Minibinder mutations against a four-helix bundle protein

The target is a four-helix bundle protein from Bacteria candidate phyla, and the sequence shown may be one domain of it.

Target sequence: MYKFEKLNVWQESMLLSKLCYGISKELPTFERNGLSDQIRRAVTSILLNIAEGSGSESDKEFLRFLYISKKSLYEVVALLKFIEYEYKIGIEKTLNQTDTVGKLLNGLIRKLKAES

Starting minibinder, the first parent sequence: DDDDDDDDDDEDSDDNSEYKKEINKLFSKIFKLYMMIDAFLEELEDEDELSDDEYDKIMKIIEELLDILQKLLEEIFELQVKLDEQ

The two are predicted to dock like this:
Amino acid sequence: MYKFEKLNVWQESMLLSKLCYGISKELPTFERNGLSDQIRRAVTSILLNIAEGSGSESDKEFLRFLYISKKSLYEVVALLKFIEYEYKIGIEKTLNQTDTVGKLLNGLIRKLKAES
Amino acid sequence: DDDDDDDDDDEDSDDNSEYKKEINKLFSKIFKLYMMIDAFLEELEDEDELSDDEYDKIMKIIEELLDILQKLLEEIFELQVKLDEQ
């Protein structure tokens, strides 16, 4: 339907969101407004900025949104590693998904930079 | 109920290994880099005050900071593997 719905990176970021929301529910209740909230905000920022960027008028503006998504992806990775360090919650499947999203995101960034 | 006996608390208290100290230093660096990247991204939002050259320079800086951030995250992963081998 929308252009962004056909992007593999957006589809894989939706799966990443589901995985991160699962992890956020495994955290202790006192983390509700801490790590749980932070990881949910970070992962939703990825998919929303990909979607908004895909509607941009220029490749330059699209790249700006993709860099926001990339920053948020690294925030998700840092939060996942900290969560595993602090709480011993298994993150391997989710971390593998961040790698998938990262590779697709980098590929799209490279494509747009080559076409500009 | 032995579920309350899991090792979360003991792992944190028993080992002040150099790996844990290095991991904490890397998280501190990552947080600082993250703040820097956010600041530069916010500068791009005020684009009406930027020339095309200034915009491109800021984009380049953001790219370089993101590359450094990726490398630090990879370093944490390697240290965590070594810590788990302890």
């Amino acid at each position: 339907m929308y252009k962004f719905e056909k992007l593999n990176v957006w589809q894989e970021s939706m799966l990443l969101s589901k995985l991160c929301y699962g992890i956020s529910k495994e955290l202790p209740t006192f983390e509700r407004n801490g790590l749980s909230d932070q990881i949910r905000r970070a992962v939703t920022s990825i998919l929303l900025n990909i979607a908004e960027g895909s509607g941009s008028e220029s490749d330059k503006e699209f790249l700006r949104f993709l860099y926001i998504s990339k920053k948020s992806l690294y925030e998700v990775v840092a939060l996942l590693k900290f969560i595993e360090y602090e709480y011993k919650i298994g993150i391997e499947k989710t971390l593998n998904q961040t790698d998938t999203v990262g590779k697709l995101l980098n590929g799209l960034i490279r494509k747009l930079k080559a076409e500009s | 109920d032995d579920d309350d006996d899991d090792d979360d608390d003991d792992e944190d208290s028993d080992d002040n290994s150099e790996y844990k100290k290095e991991i904490n230093k890397l998280f501190s660096k990552i947080f600082k880099l993250y703040m820097m990247i956010d600041a530069f991204l916010e500068e791009l939002e005020d684009e009406d005050e930027l020339s095309d050259d200034e915009y491109d320079k800021i984009m380049k800086i953001i790219e370089e900071l993101l590359d450094i951030l990726q490398k630090l995250l990879e370093e944490i992963f390697e240290l965590q593997v070594k810590l788990d081998e302890q």

All structures and all outcomes on this page, whether up, down or level, are computed estimates and not laboratory measurements.

1. The first mutant carries L73Y. L73 sits on the binder's second helix, where it rests against Y74, V77 and A78 of the target. The mutant ranks lower than the parent sequence, which stays as it is. The model gives no reliable placement for Y73, so its new contacts can't be described. A plausible reason is size: tyrosine is much bulkier than leucine and may not fit a space that leucine fills.

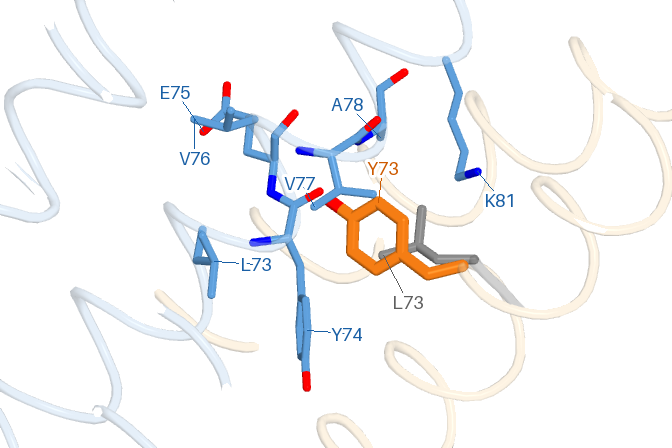
L73Y, with the old side chain in gray, the new one in orange and target residues including Y74, V77, A78 and K81 in blue; the variant is laid onto the earlier design's pose. In every panel, a dashed line is a polar contact in that particular model; some don't hold up in repeat predictions, and the text doesn't count them.

2. Next comes D8A, in the acidic stretch at the start of the binder. D8 has no lasting contact with the target. The mutant scores level with the parent sequence, and the mutation is not kept. A8 touches nothing on the target either, which fits the flat result. Further away, binder M59 loses its contact with target L63, with no visible effect on the ranking.

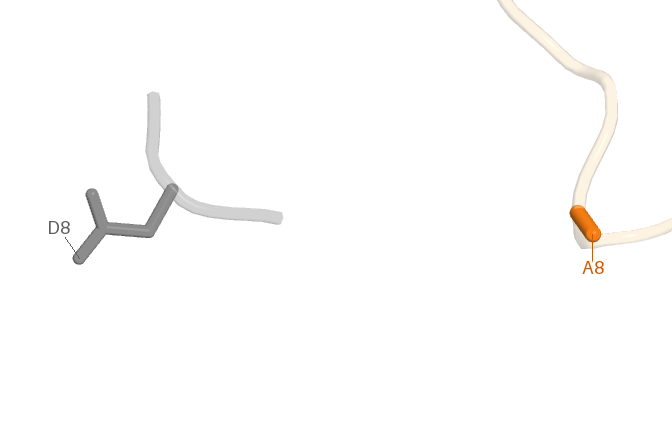
D8A, with the old binder laid onto the new pose and no target residue close enough to be drawn.

3. This mutant combines N24Y on helix 1 with Q70R on helix 2. N24 only grazes target Y85, while Q70 lies against target Y74 and hydrogen-bonds to it. The pair comes out neither ahead nor behind in the prediction, so the parent sequence is unchanged. Y24 now lies against F82 and Y85 of the target and hydrogen-bonds to E86, while R70 keeps touching Y74 without the hydrogen bond. The gain at one site may offset the loss at the other, but the two were not tested apart.

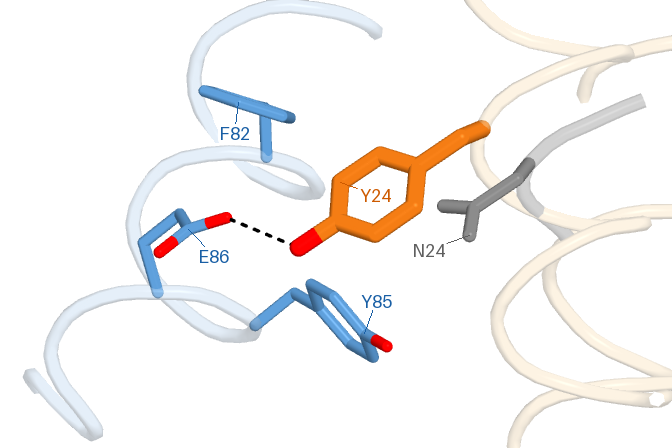
N24Y, shown with target residues F82, Y85 and E86.

4. Here L33I on helix 1 is paired with D52E at helix 2. L33 has no steady contact with the target; D52 forms a salt bridge with target K60. The mutant ranks about even with the parent sequence, which is retained. I33 still makes no steady contact, and E52 merely skims K60, its salt bridge gone. Glutamate keeps the negative charge, which may be why so little changes.

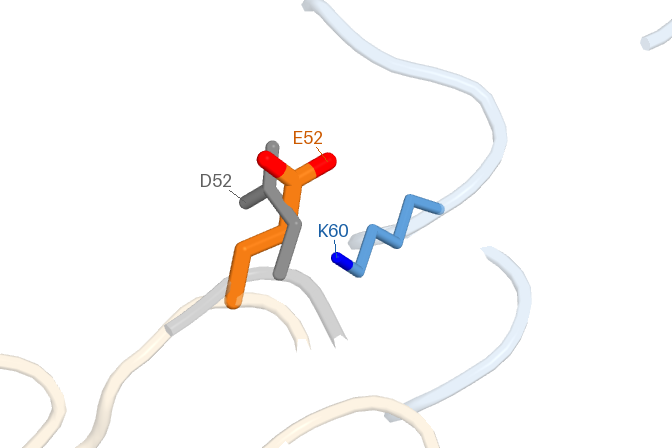
D52E, shown with target residue K60.

5. E63D shortens an acidic side chain on helix 2. E63 lies against target Y67, hydrogen-bonds to it, and forms a salt bridge with target K113. The prediction puts the mutant on a par with the parent sequence, and the mutation is not carried forward. D63 keeps all three interactions, so the even result is unsurprising: the charge is the same and the side chain only slightly shorter.

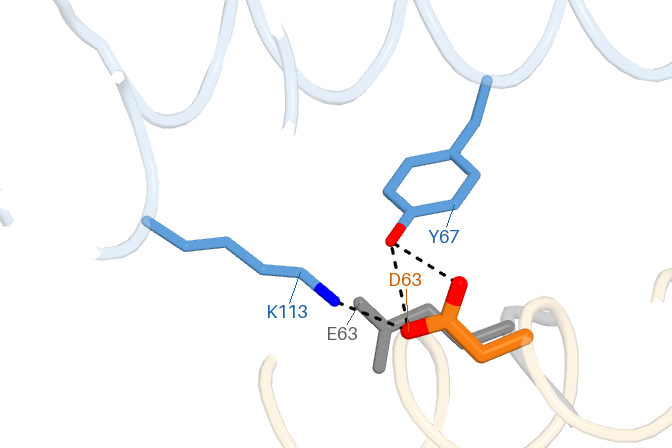
E63D, shown with target residues Y67 and K113.

6. Two helix 2 residues change together: L66A and I76M. L66 touches a broad patch of the target, made up of Y67, K70, K71 and Y74, while I76 rests on target K81. The mutant is expected to hurt predicted binding, and the parent sequence stays. Neither new residue is placed with confidence. Alanine is far smaller than leucine and could leave that patch poorly covered, though the share owed to I76M is unknown.

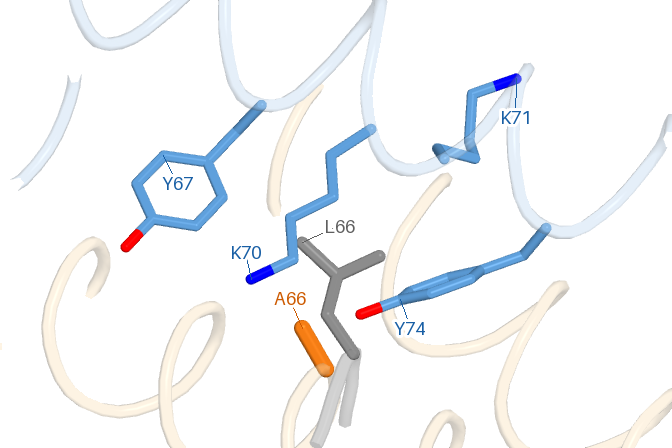
L66A, shown with target residues Y67, K70, K71 and Y74.

7. L41F enlarges a helix 1 side chain that touches Y67, I68 and K71 of the target. This mutant scores above the parent sequence and replaces it, so F41 is carried forward. F41 meets the same three target residues. Elsewhere, binder Y55 gains a contact with target R64, while M59 loses L63 and I62 loses Y67. The larger aromatic ring probably offers more surface to these neighbors, one of which is itself aromatic.

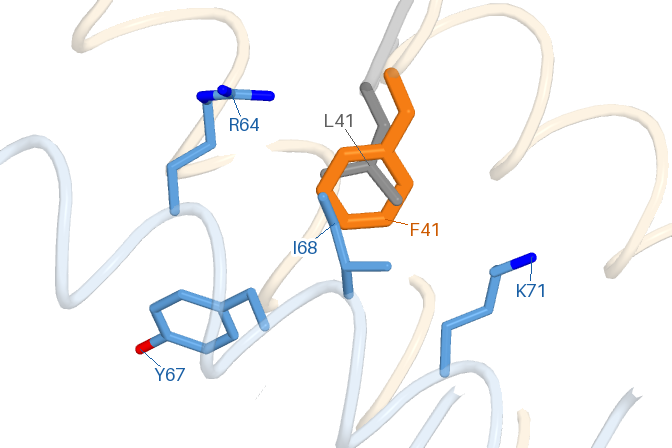
L41F, shown with target residues R64, Y67, I68 and K71.

8. Position 73 on helix 2 is changed again, this time by L73N in the F41 background. L73 still touches target Y74, V77 and A78. The mutant comes out behind in the prediction, and the parent sequence keeps its leucine. The side chain of N73 hydrogen-bonds to the backbone of target Y74 and still touches V77 and A78. The new hydrogen bond does not seem to repay the loss of a greasy side chain beside V77 and A78.

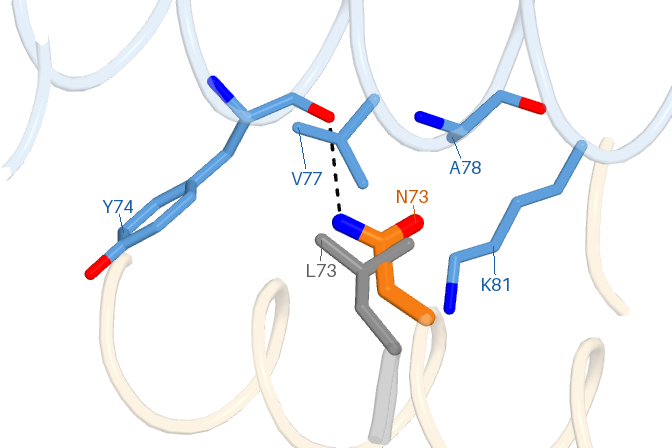
L73N, shown with target residues Y74, V77, A78 and K81.

9. Q70E puts a negative charge on helix 2 where Q70 lies against target Y74 and hydrogen-bonds to it. The mutant and the parent sequence are predicted to be equals, and glutamine is retained. E70 still rests against Y74 but no longer hydrogen-bonds to it. That bond therefore appears to contribute little, since contact with the tyrosine survives without it.

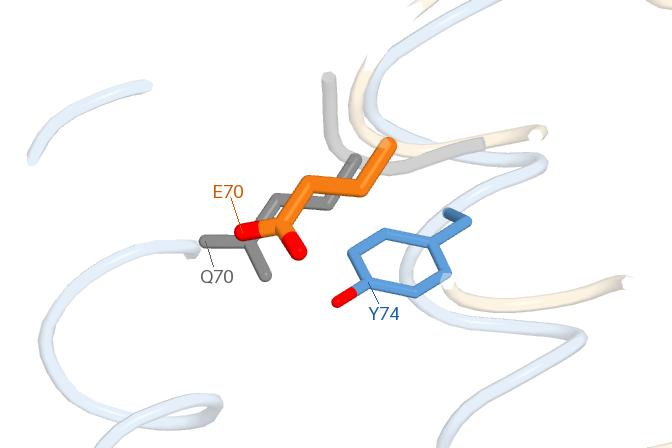
Q70E, shown with target residue Y74.

10. This double mutant has F41Y on helix 1 and D67Y on helix 2. F41 touches target Y67, I68 and K71; D67 has no steady contact with the target. The pair ranks far lower than the parent sequence, which stays. The model places neither tyrosine reliably, so the contacts offer no explanation. F41Y adds a polar hydroxyl and D67Y swaps a small charged residue for a large aromatic one; either or both could be responsible.

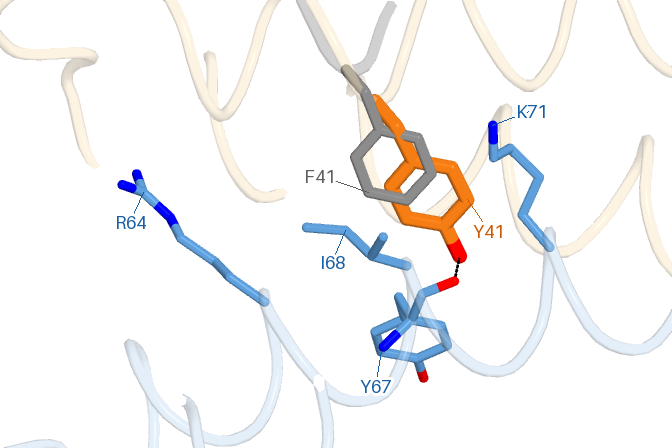
F41Y, shown with target residues R64, Y67, I68 and K71.

11. M35D and L69M arrive together. M35, on helix 1, makes no steady contact with the target, and L69, on helix 2, rests against target Y74. The mutant is expected to help: it ranks higher, and both mutations join the parent sequence. D35 still touches nothing on the target, and M69 keeps its contact with Y74. Binder F31 now reaches target A78, and F41 reaches R64. Those added contacts may contribute, but which mutation brings the benefit can't be told.

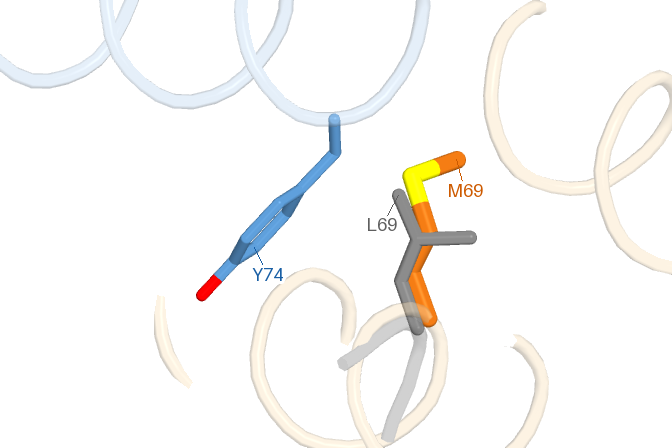
L69M, shown with target residue Y74.

12. Two helix 1 residues change at once, by I23V and F27Y. I23 rests on target Y85, and F27 on target K81 and F82. The mutant scores below the parent sequence, so neither mutation is kept. V23 still touches Y85. Y27 touches F82, and its side chain hydrogen-bonds to the backbone of K81 and F82. Meanwhile binder F31 loses A78 and L66 loses Y67. Those losses may outweigh the new hydrogen bonds, but the two mutations can't be judged separately.

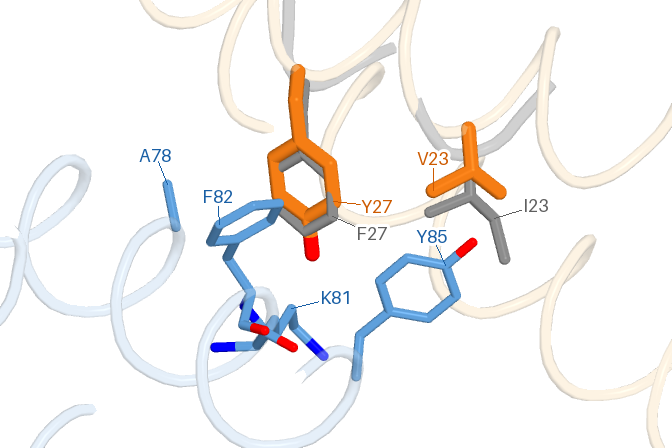
I23V and F27Y, shown with target residues A78, K81, F82 and Y85.

13. I37T alters a helix 1 residue that lies against target K71. The mutant comes out behind, and the parent sequence keeps isoleucine. T37 touches the same lysine, so the list of contacts does not explain the drop. Threonine is smaller and more polar, and may simply cover less of the greasy part of the lysine side chain.

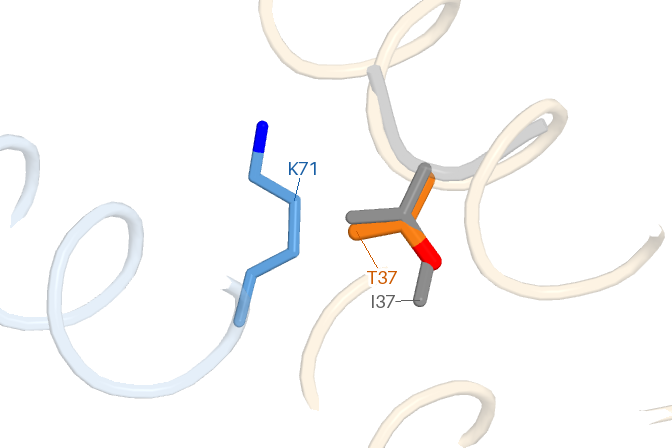
I37T, shown with target residue K71.

14. Y34K replaces an aromatic residue on helix 1 with a positively charged one. Y34 touches target K71 and E75, and hydrogen-bonds to E75. In the prediction this mutant comes out far ahead, and K34 enters the parent sequence. K34 still touches both residues, without the hydrogen bond. Nearby, binder F27 gains target Y85, while F41 loses K71 and K20 loses Y85. The likely attraction is between the lysine's positive charge and the negative charge of E75, apparently enough to outweigh the like charge of K71.

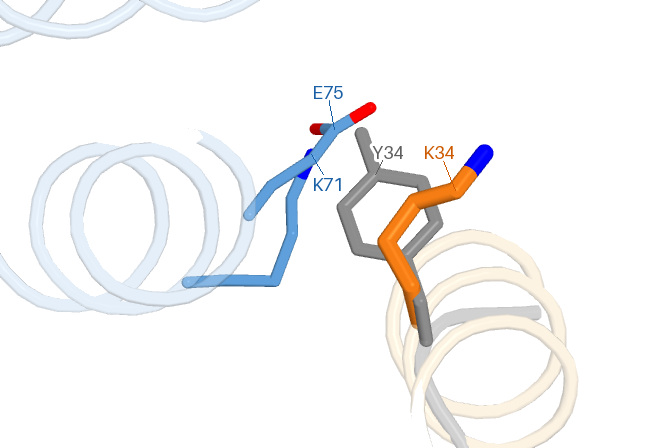
Y34K, shown with target residues K71 and E75.

15. M59H and E63P fall one helical turn apart on helix 2. M59 touches target Y67; E63 touches Y67, hydrogen-bonds to it, and pairs with target K113. The mutant is expected to hurt badly, ranking far below the parent sequence, which is unchanged. H59 only brushes target R64, and P63 keeps Y67 but loses the hydrogen bond and salt bridge. Other contacts go too, including the D52 salt bridge with K60. Proline tends to disrupt helices, a likely cause, though M59H may share the blame.

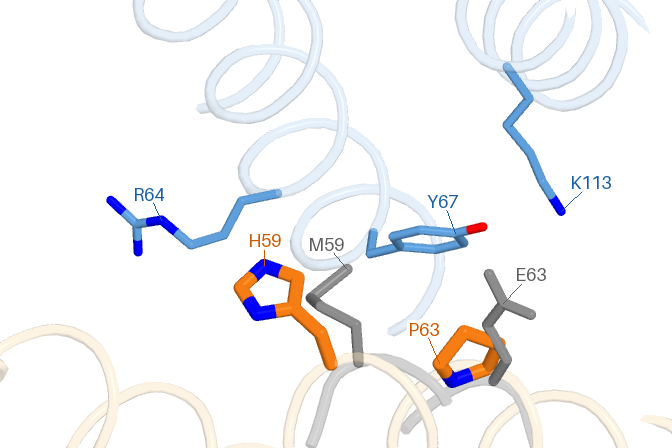
M59H and E63P, shown with target residues R64, Y67 and K113.

16. D38M removes a charge from helix 1. D38 lies against target K71 and forms a salt bridge with it. The mutant ranks lower, and aspartate stays in the parent sequence. M38 still touches K71 but, being uncharged, can't form the salt bridge. Losing that attraction is the simplest explanation.

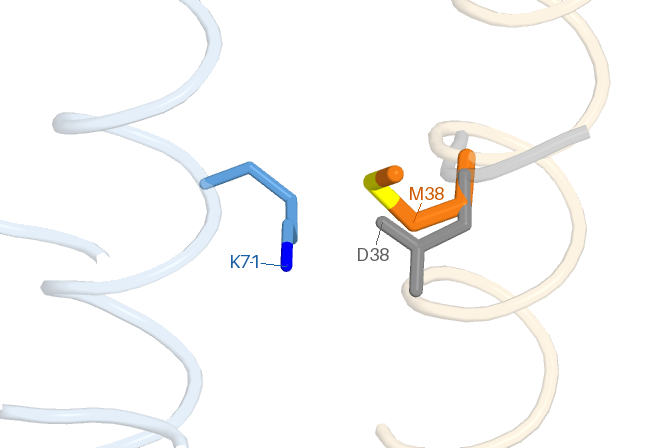
D38M, shown with target residue K71.

17. L66A returns, now alongside F77I, also on helix 2. L66 touches target Y67, K70, K71 and Y74, while F77 has only a marginal contact with target K81. The mutant scores below the parent sequence, which is retained. A66 scarcely reaches Y67 and Y74 and loses both lysines; I77 is as marginal as F77 was. The shrunken side chain at 66 is the likelier cause, but F77I was not tested alone.

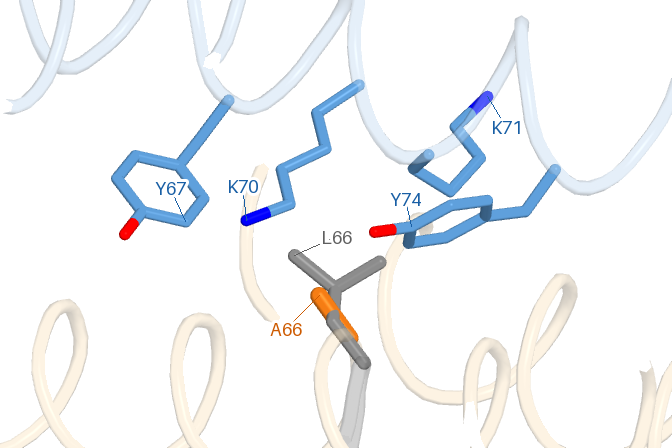
L66A, shown with target residues Y67, K70, K71 and Y74.

18. E63M and F77L are both on helix 2. E63 touches target Y67, hydrogen-bonds to it, and pairs with target K113; F77 sits at the edge of target K81. The prediction separates this mutant from the parent sequence by next to nothing, and neither mutation is kept. M63 still rests on Y67 but has lost both polar interactions, and L77 stays marginal. Contact with Y67 may be enough at position 63, unless F77L hides a small cost.

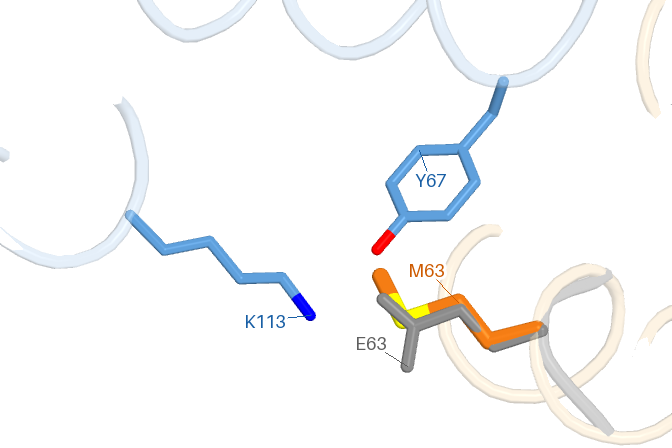
E63M, shown with target residues Y67 and K113.

19. The last mutant repeats L73N in the current parent sequence, which now also has D35, M69 and K34. L73 touches target Y74, V77 and A78, as before. This time the mutant draws level, and leucine is kept. The side chain of N73 again hydrogen-bonds to the backbone of Y74, and its own backbone now hydrogen-bonds to K81. Binder K20 also gains Y85 and I30 gains A78. These extra contacts may offset the loss of leucine here.

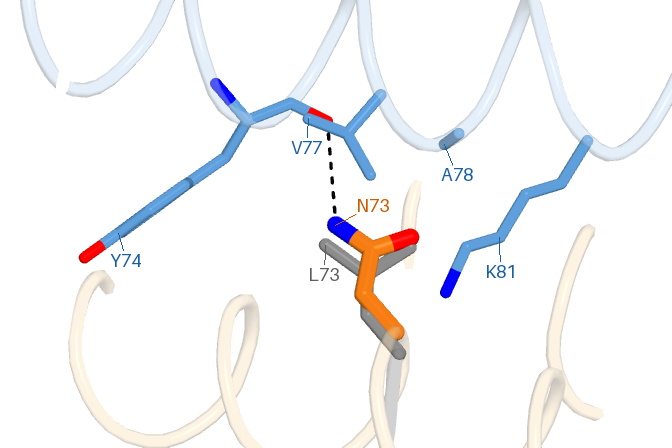
L73N, shown with target residues Y74, V77, A78 and K81.

The best design overall is therefore the parent sequence set by the fourteenth mutant, with Y34K, M35D, L41F and L69M. It is predicted to rank far above the starting design, and its modelled interface is confident.

Final sequence: DDDDDDDDDDEDSDDNSEYKKEINKLFSKIFKLKDMIDAFFEELEDEDELSDDEYDKIMKIIEELLDIMQKLLEEIFELQVKLDEQ

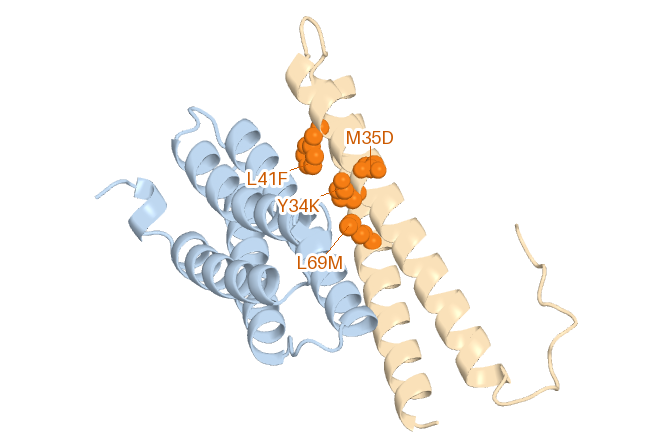
The whole final complex, with the target in pale blue, the binder in pale orange and the side chains that differ from the start as orange spheres.

What this target wants from a binder

The predictions favor a two-helix surface that covers the target's tyrosines with greasy side chains and answers its many lysines with acids. On helix 1, phenylalanine at 41 is preferred to leucine beside Y67 and I68. Isoleucine at 37 is preferred to threonine, and aspartate at 38 should stay to pair with K71. Lysine at 34, close to E75, gives the clearest predicted gain, so a positive charge is worth trying where the target shows an acid. I23 and F27 cover Y85, K81 and F82, and are best left alone, since changing both together is predicted to cost.

On helix 2, a full-sized greasy residue at 66 looks important: both alanine mutants fall behind, though each carries a second mutation. Leucine is the safe choice at 73, where tyrosine ranks lower and asparagine ranges from worse to level depending on the background. Methionine at 69 suits Y74, but it was tested only with M35D.

Other positions are more forgiving. Position 70 accepts glutamate, and arginine when paired with N24Y. Position 63 accepts aspartate, and methionine when paired with F77L. Position 52 accepts glutamate alongside L33I. Polar bonds at these sites seem replaceable so long as the helix and its greasy contacts hold.

The predictions advise against bulk at 73, loss of charge at 38 and a small side chain at 66. They also warn against proline at 63 with histidine at 59, and tyrosine at 41 with tyrosine at 67, although neither pair shows which member does the harm.